# Editing a minibinder against thymidylate synthase

Our target is a bacterial thymidylate synthase.

Target sequence: MYLPIPPQPDCVAGWREAVRLVDLATGHQAQNVVISVAEPTARATLADPVVAEVDAFLSGHGKKPIETVANTIFPAALYRRYGAPQFFDRFRDNVLPKVRRSGAWSGYYFERMMELPRADGQPINQIWGIVERLRNPNVRALNKFELLIFDPARDVNDSPYGGQCLSFASLKLIGKGDDRRLGMTALYRNHYYIEKLLGNLIGLGRLLEFIAKEGGVALGPLTIVSTNATVDTANWNRGDLKQLFERCDQASAHLRAAA

Starting binder sequence: GLSSEEDKELKRKLIHALEQQKNAIELAWLELDDNDEDDKKMMKKLRKQLEKYKAAVAAAKASTAPYKTVARQAFKAVN

This is the structural model for those sequences.
Amino acid sequence: MYLPIPPQPDCVAGWREAVRLVDLATGHQAQNVVISVAEPTARATLADPVVAEVDAFLSGHGKKPIETVANTIFPAALYRRYGAPQFFDRFRDNVLPKVRRSGAWSGYYFERMMELPRADGQPINQIWGIVERLRNPNVRALNKFELLIFDPARDVNDSPYGGQCLSFASLKLIGKGDDRRLGMTALYRNHYYIEKLLGNLIGLGRLLEFIAKEGGVALGPLTIVSTNATVDTANWNRGDLKQLFERCDQASAHLRAAA
Amino acid sequence: GLSSEEDKELKRKLIHALEQQKNAIELAWLELDDNDEDDKKMMKKLRKQLEKYKAAVAAAKASTAPYKTVARQAFKAVN
Repeated sequence: MYLPIPPQPDCVAGWREAVRLVDLATGHQAQNVVISVAEPTARATLADPVVAEVDAFLSGHGKKPIETVANTIFPAALYRRYGAPQFFDRFRDNVLPKVRRSGAWSGYYFERMMELPRADGQPINQIWGIVERLRNPNVRALNKFELLIFDPARDVNDSPYGGQCLSFASLKLIGKGDDRRLGMTALYRNHYYIEKLLGNLIGLGRLLEFIAKEGGVALGPLTIVSTNATVDTANWNRGDLKQLFERCDQASAHLRAAA
Repeated sequence: GLSSEEDKELKRKLIHALEQQKNAIELAWLELDDNDEDDKKMMKKLRKQLEKYKAAVAAAKASTAPYKTVARQAFKAVN
């Protein structure tokens, strides 16, 4: 119950290889799939022709587009507009009420990470707490950079559907001194590799870049562990998936030829 | 003359470009401040633009017309 994937250079390569291997597995699913991406922000844009093909496929099938999926983890445009720490208040006070009213967009992972409930005080901003500890040269507990998302009090129910699929993330400083890089490992309890994985990789890469930048350390690798992963054919026409893979592979071949 | 396959591919790319603009407008709208007077004005402008793009996407998806006709209609709808 372990599917090894060789380390990949970027989120597009990570997505494509993970989909390929899980699709080859019995029932188009696998357990304990580990995806390591060396440069998590490389190719992480709709300008990339493979990202564009996946985005077109999702939109054409009535699913959330790539940027919407990525924004459930990190609201990059809000950060660009307001900067940190101000964009956290803007998200809580302006974005969340509109998302709750509309149902068209969800920032549930980002909300869970920035607003951990406390019984006797202000909610904990786990993200900003890590940034502040990275900025403080006197902090010695470098093994406590954790982001908790899954909450048993809120998420455990009898339905196999719904709830938070990203359960937690752990961050590590890799290397020494000025050469240190901030890496992240994120755990998914259930993972849809066509609908969610690429947007999740992009969103997590943006979150990691944010924490590294604001914390004053270089960006490091992203690893995802999916305890259950599926390229599920019950939700997708197999012919449509084959065409998606062909378009993605053709787009990749054209990039190599143009380089 | 476009072949049937070329026409389908151009329509798919057109619909996707319209959907990308629609999604970008929606995200911009979500990030504006309801309590800021300049942002309120922008929200109203973006809402009108969003409705034009939603209608253009729906019309393009429903159409059986050739690509050139669908593209012309979409351009008029959003401008």

All the structures and binding effects we discuss are computed predictions, and none has been measured.

## 1. L27M+D33H

We begin with L27M+D33H, and predicted binding is much weaker than for the starting design. Beforehand, L27 on the binder's first helix rests against target W105, while D33, in a binder loop, forms a salt bridge with target R90 and a hydrogen bond with target N94. Afterward, the binder cannot be placed reliably. Losing the negative charge beside R90 is a plausible cause, but we cannot separate the two edits. The start remains our incumbent, the best design so far.

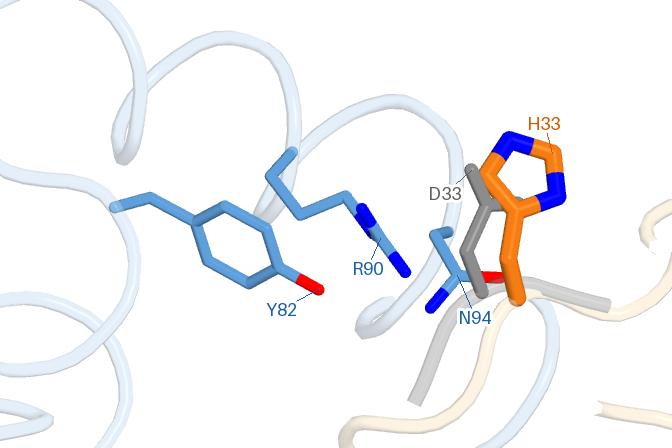
Binder edit D33H near target Y82, R90 and N94, with the old side chain in gray, the new one in orange and target residues in blue. These views use one predicted model apiece and draw its polar contacts as dashes; the description keeps to bonds found in a majority of the models.

## 2. E31K

Next comes E31K, which falls far behind the incumbent in the prediction. Binder E31, at the end of the first helix, lies against target A77 and L78 and hydrogen bonds to the backbone of L78. With lysine, no dependable binding arrangement emerges. Glutamate can accept a hydrogen bond where lysine cannot, and the added positive charge may be unwelcome on a target surface that already carries R81 and K98.

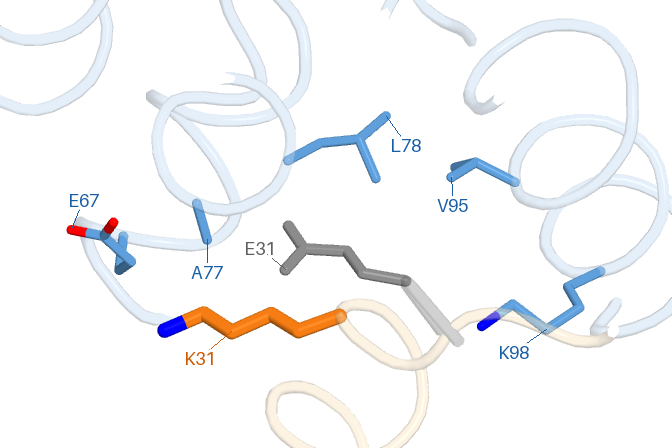
Binder edit E31K among target E67, A77, L78, V95 and K98.

## 3. K22E+P66S

With K22E+P66S, predicted binding is reduced. Neither K22, on the binder's first helix, nor P66, in a binder loop, keeps up a contact with the target, yet the edited binder's position becomes uncertain. The contacts do not explain this. A reversed charge or a more flexible loop could be responsible, and we keep neither edit.

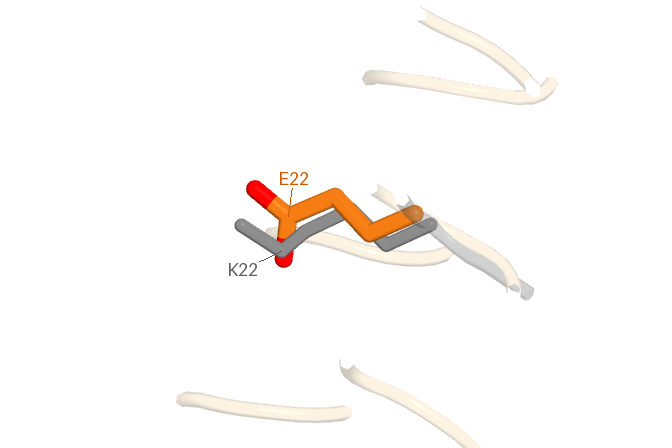
Binder edit K22E, with no target residue near enough to be shown.

## 4. L27F

Now take L27F: predicted binding is essentially unchanged. The binder's leucine touches target W105, whereas the phenylalanine lies against target E67, T68 and N71. Elsewhere, binder D33 loses its close packing with target R90, and binder E9 approaches the similarly charged target E53. The larger hydrophobic side chain seems to trade one resting place for another of similar value. The incumbent stays.

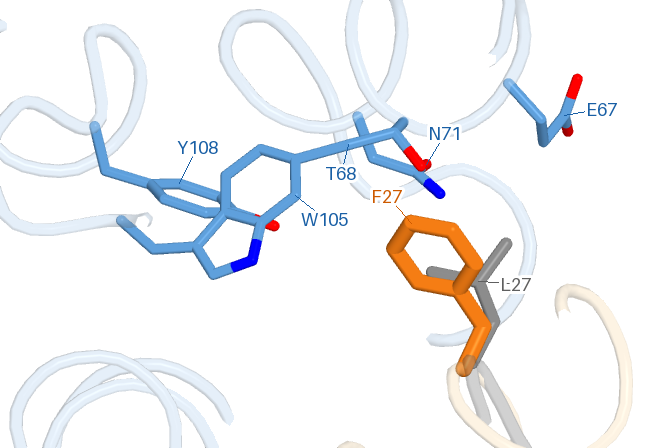
Binder edit L27F with target E67, T68, N71, W105 and Y108.

## 5. H16L

This step is H16L, and the modelled interaction gets much weaker. Notice that H16, midway along the binder's first helix, does two jobs. It fits against target A52, D55 and A56, and it hydrogen bonds to D55 and to the backbone of A56. The leucine variant has no trustworthy placement. Leucine offers comparable bulk without any polar side-chain atoms, so we can infer that the hydrogen bonds, or the ring's shape, matter here.

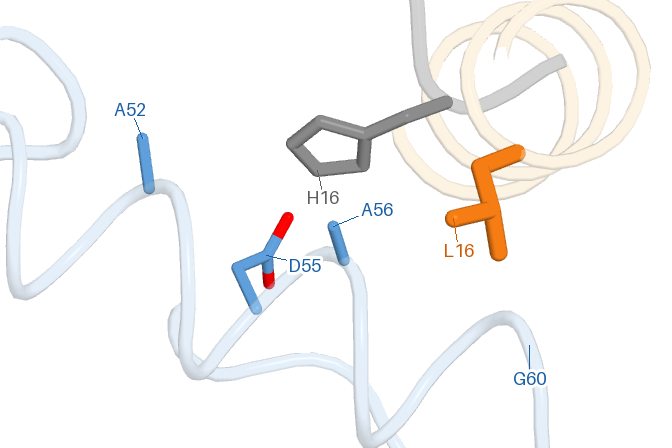
Binder edit H16L facing target A52, D55, A56 and G60.

## 6. N23I

Two turns along the same helix, N23I sharply reduces predicted binding. Binder N23 sits against P65 in a target loop, and with isoleucine we can no longer say where the binder settles. Isoleucine branches close to the backbone and lacks asparagine's amide, so either its shape or its lack of polarity may suit this spot poorly.

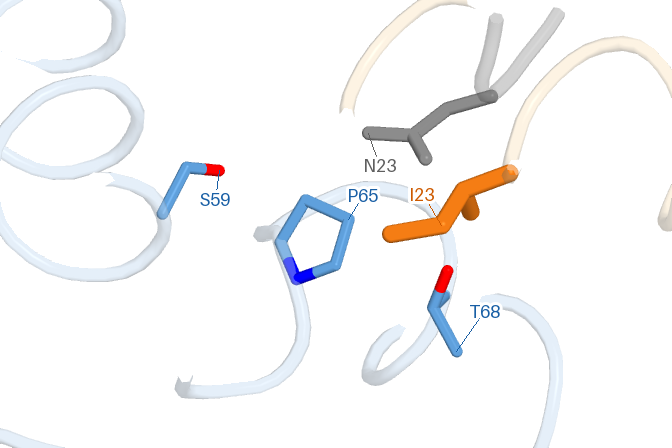
Binder edit N23I beside target S59, P65 and T68.

## 7. L27K

We return to binder position 27 with L27K, which comes out far behind in the prediction. Leucine's contact with target W105 gives way to a complex too uncertain to interpret. Compare step 4: phenylalanine is tolerated, while lysine is costly. That suggests the position has some freedom in size but prefers a hydrophobic side chain to a positive one.

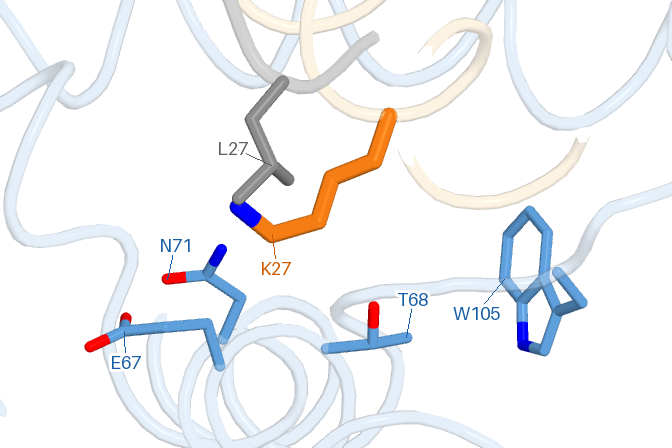
Binder edit L27K with target E67, T68, N71 and W105.

## 8. E26K

One residue over, the edit is E26K, and predicted binding is improved. Binder E26 only grazes target A104, and the lysine has no lasting partner at all. The changes appear elsewhere: binder N23 gains a hydrogen bond to target T68, binder E9 nears target E53, and binder D33 loses its packing with target R90 while keeping the salt bridge.

Those last two shifts also occur in step 4 without benefit, so the new hydrogen bond or the altered overall charge is a likelier explanation. We carry E26K forward in the new incumbent.

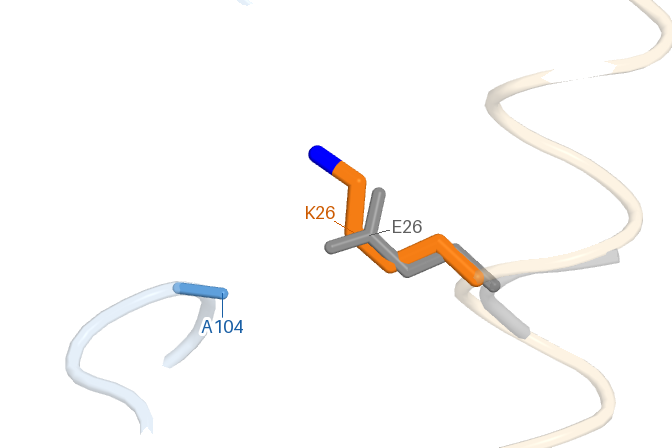
Binder edit E26K near target A104.

## 9. D33E+D34E

On this background we try D33E+D34E, and predicted binding is far weaker. In the incumbent's loop, D33 forms a salt bridge with target R90, and D34 pairs with target K98 and R101. Glutamates preserve both charges and add just one methylene each, yet the binder loses its well-defined placement. Charge alone is apparently insufficient. Reach or loop shape probably matters too, though we cannot tell which edit does the damage.

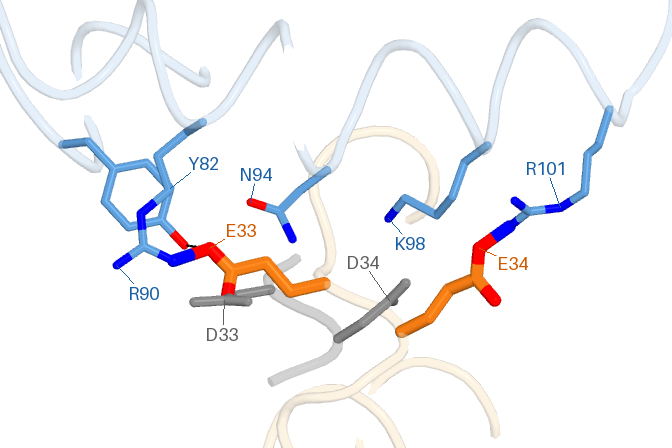
Binder edits D33E+D34E with target Y82, R90, N94, K98 and R101.

## 10. H16L

Here is H16L again, now alongside E26K, and it lands far behind the incumbent in the prediction. This time we can inspect the contacts. The binder's leucine touches only target A56, giving up histidine's packing with target A52 and D55 and its hydrogen bonds. The bond from binder N23 to target T68 also disappears. This supports our reading that hydrophobic bulk cannot stand in for the histidine.

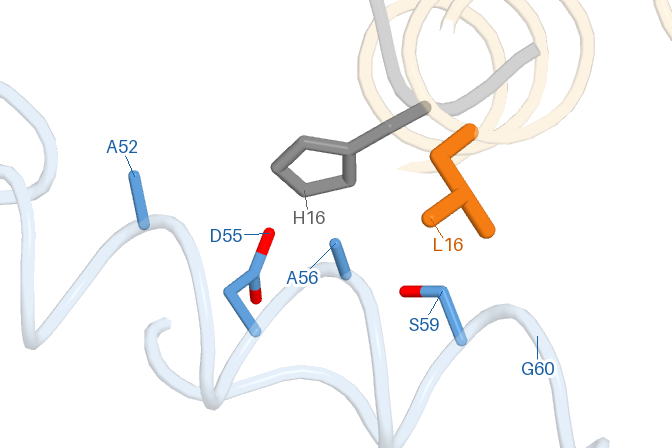
Binder edit H16L facing target A52, D55, A56, S59 and G60.

## 11. E31W

The edit E31W leaves predicted binding about where it is. Tryptophan keeps the contacts with target A77 and L78, loses the backbone hydrogen bond, and reaches target P75 and V95. Binder L30 also comes to touch V95. Broader hydrophobic contact may compensate for the missing bond. So a negative charge is not required here, and lysine's trouble in step 2 may lie in its positive charge or poorer packing. The incumbent keeps E31.

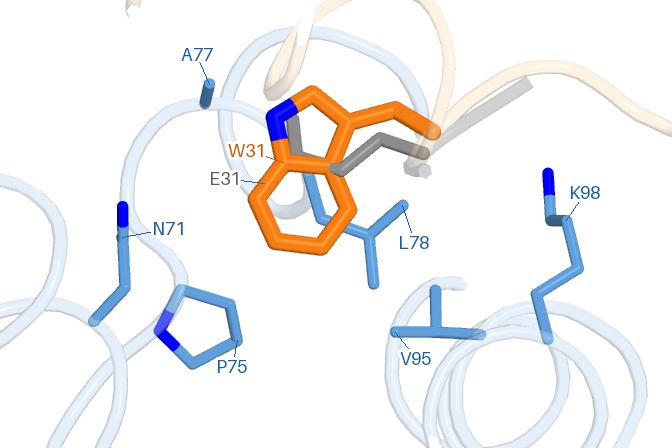
Binder edit E31W among target N71, P75, A77, L78, V95 and K98.

## 12. H16D

With H16D, the modelled interaction gets far weaker. Binder H16 hydrogen bonds to target D55, so an aspartate in its place would bring two negative charges together, with less surface to lay against target A52 and A56. The variant yields no reliable complex, which leaves that repulsion a reasonable inference only.

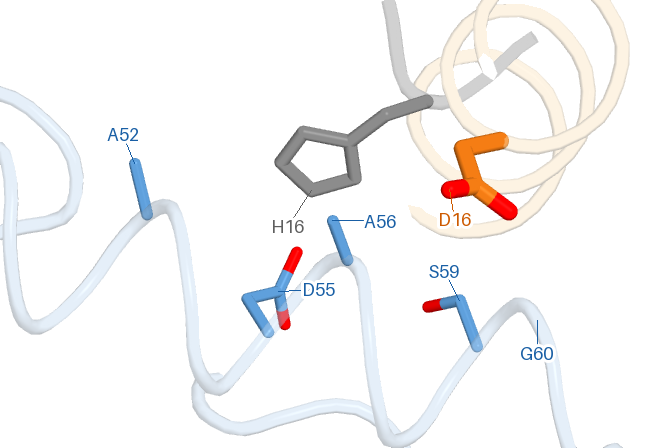
Binder edit H16D facing target A52, D55, A56, S59 and G60.

## 13. R12G

A turn earlier on the first helix, R12G greatly reduces predicted binding. Binder R12 forms a salt bridge with target E53 and lies along target R247, despite the two arginines' shared charge. Glycine removes the whole side chain, and the binder's placement becomes doubtful. Glycine also tends to destabilize helices, so this step alone cannot distinguish lost contacts from a loosened fold.

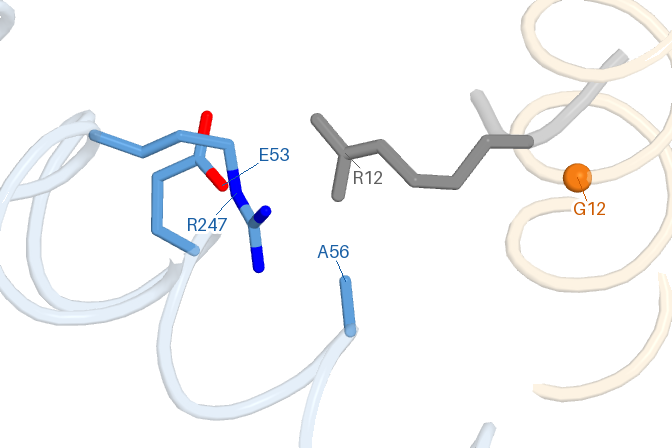
Binder edit R12G beside target E53, A56 and R247.

## 14. K61Q

We move to the binder's second helix for K61Q, which comes out behind in the prediction. The lysine just brushes target S59, and the glutamine makes no persistent contact. So faint a touch explains little. Removing a positive charge might matter at longer range, but that is a guess, and K61 stays.

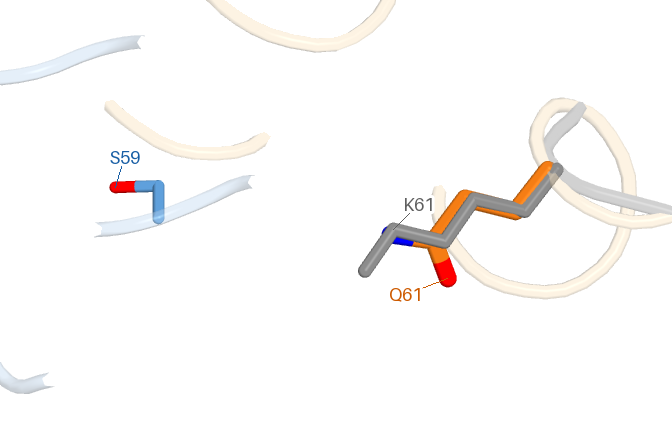
Binder edit K61Q near target S59.

## 15. N35G

Next is N35G, and predicted binding is much weaker. Neither asparagine nor glycine at this binder loop position holds on to the target. But its neighbor, binder D34, loses the salt bridge to target K98. Binder E9 also moves away from target E53, without rescuing the result. Glycine may loosen the loop that presents D34, which would let a residue matter without touching the target itself.

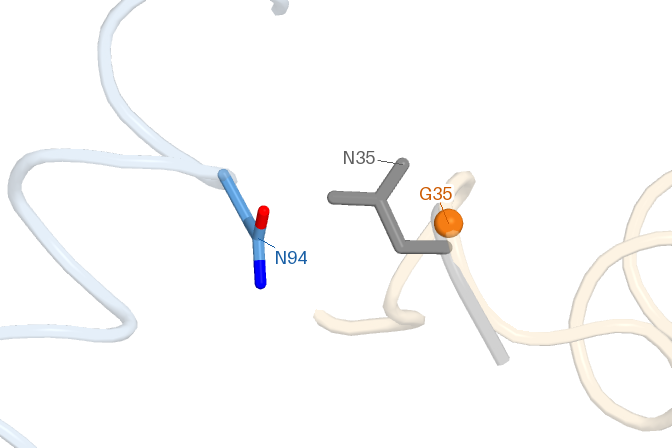
Binder edit N35G near target N94.

## 16. R12E

Back at binder position 12, R12E finishes far behind the incumbent in the prediction. Where arginine pairs with target E53, glutamate would set an acid against an acid. We might imagine it pairing with target R247 instead, but no convincing arrangement appears. Since glutamate is generally comfortable in helices, this result points toward the arginine's own interactions.

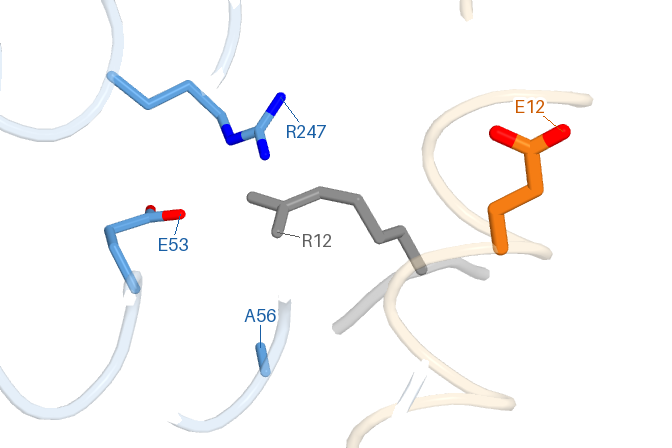
Binder edit R12E beside target E53, A56 and R247.

## 17. R12Q

Now consider R12Q, for which predicted binding is greatly reduced. Glutamine is fairly long, polar and compatible with a helix, but it cannot form a salt bridge with target E53, and again the complex is poorly defined. Removing, reversing and neutralizing the side chain's charge all cost heavily. The simplest inference is that this binder position needs arginine's positive charge and reach.

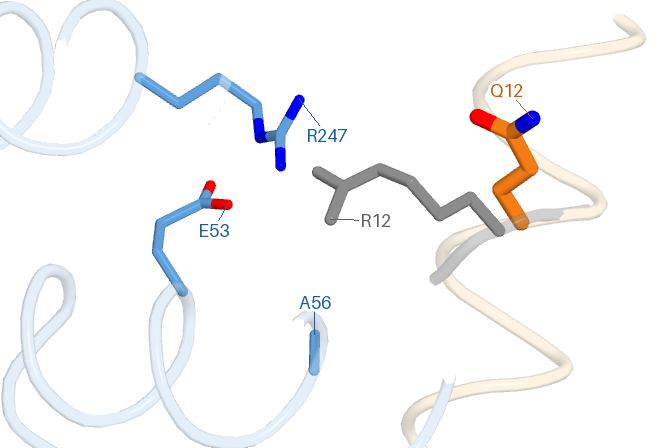
Binder edit R12Q beside target E53, A56 and R247.

## 18. E19Q+Q20R

With E19Q+Q20R, the modelled interaction gets stronger. On the binder's first helix, Q19 rests against target S59 just as E19 does. Binder Q20 only skims target L46 and D55, whereas R20 settles against L46. The pair also makes this stretch more positive near the target's acidic D55, although no new salt bridge appears. Packing and charge may both contribute, and neither edit can take the credit alone. Both enter the incumbent.

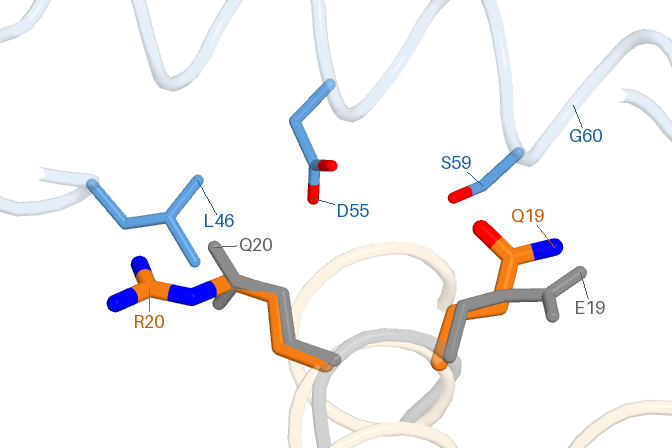
Binder edits E19Q+Q20R with target L46, D55, S59 and G60.

## What this target wants from a binder

The best design overall carries E19Q+Q20R+E26K. Its predicted binding is far stronger than the start's, and its interface is modelled with confidence.

Final binder sequence: GLSSEEDKELKRKLIHALQRQKNAIKLAWLELDDNDEDDKKMMKKLRKQLEKYKAAVAAAKASTAPYKTVARQAFKAVN

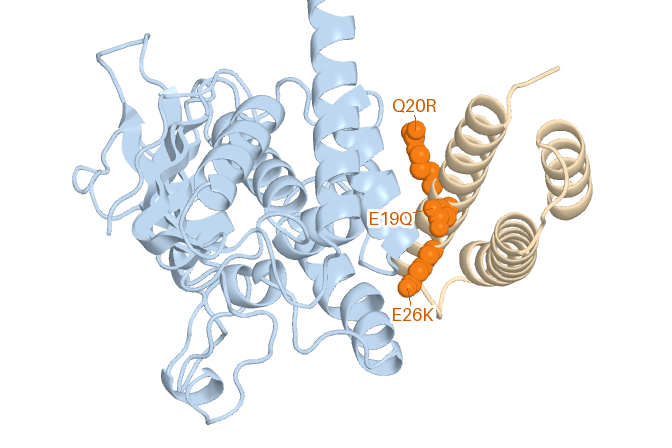
The whole final complex, with the target in pale blue, the binder in pale orange and side chains that differ from the start as orange spheres.

Along the binder's first helix, the predictions favor arginine at 12 to pair with target E53, histidine at 16 to hydrogen bond with target D55 and A56, and asparagine at 23 against target P65. Position 27 accepts hydrophobic leucine or phenylalanine, and position 31 accepts glutamate or tryptophan against target A77 and L78. The Q19 and R20 pair is favored, as is K26.

Further along, the target presents a basic surface, and the favored design meets it with acids: binder D33, D34 and D39 pair with target R90, R101 and R81, respectively. The binder backbone at W29, L30 and L32 hydrogen bonds to target K98. Those backbone contacts and D39 remain untested by direct edits.

The predictions argue against lysine at binder positions 27 or 31, aliphatic replacements at 16 or 23, giving up R12 or K61, lengthening both loop aspartates together, and glycine at 35. They favor added positive charge only at selected places on the first helix, with the polar anchors and the acidic loop left intact.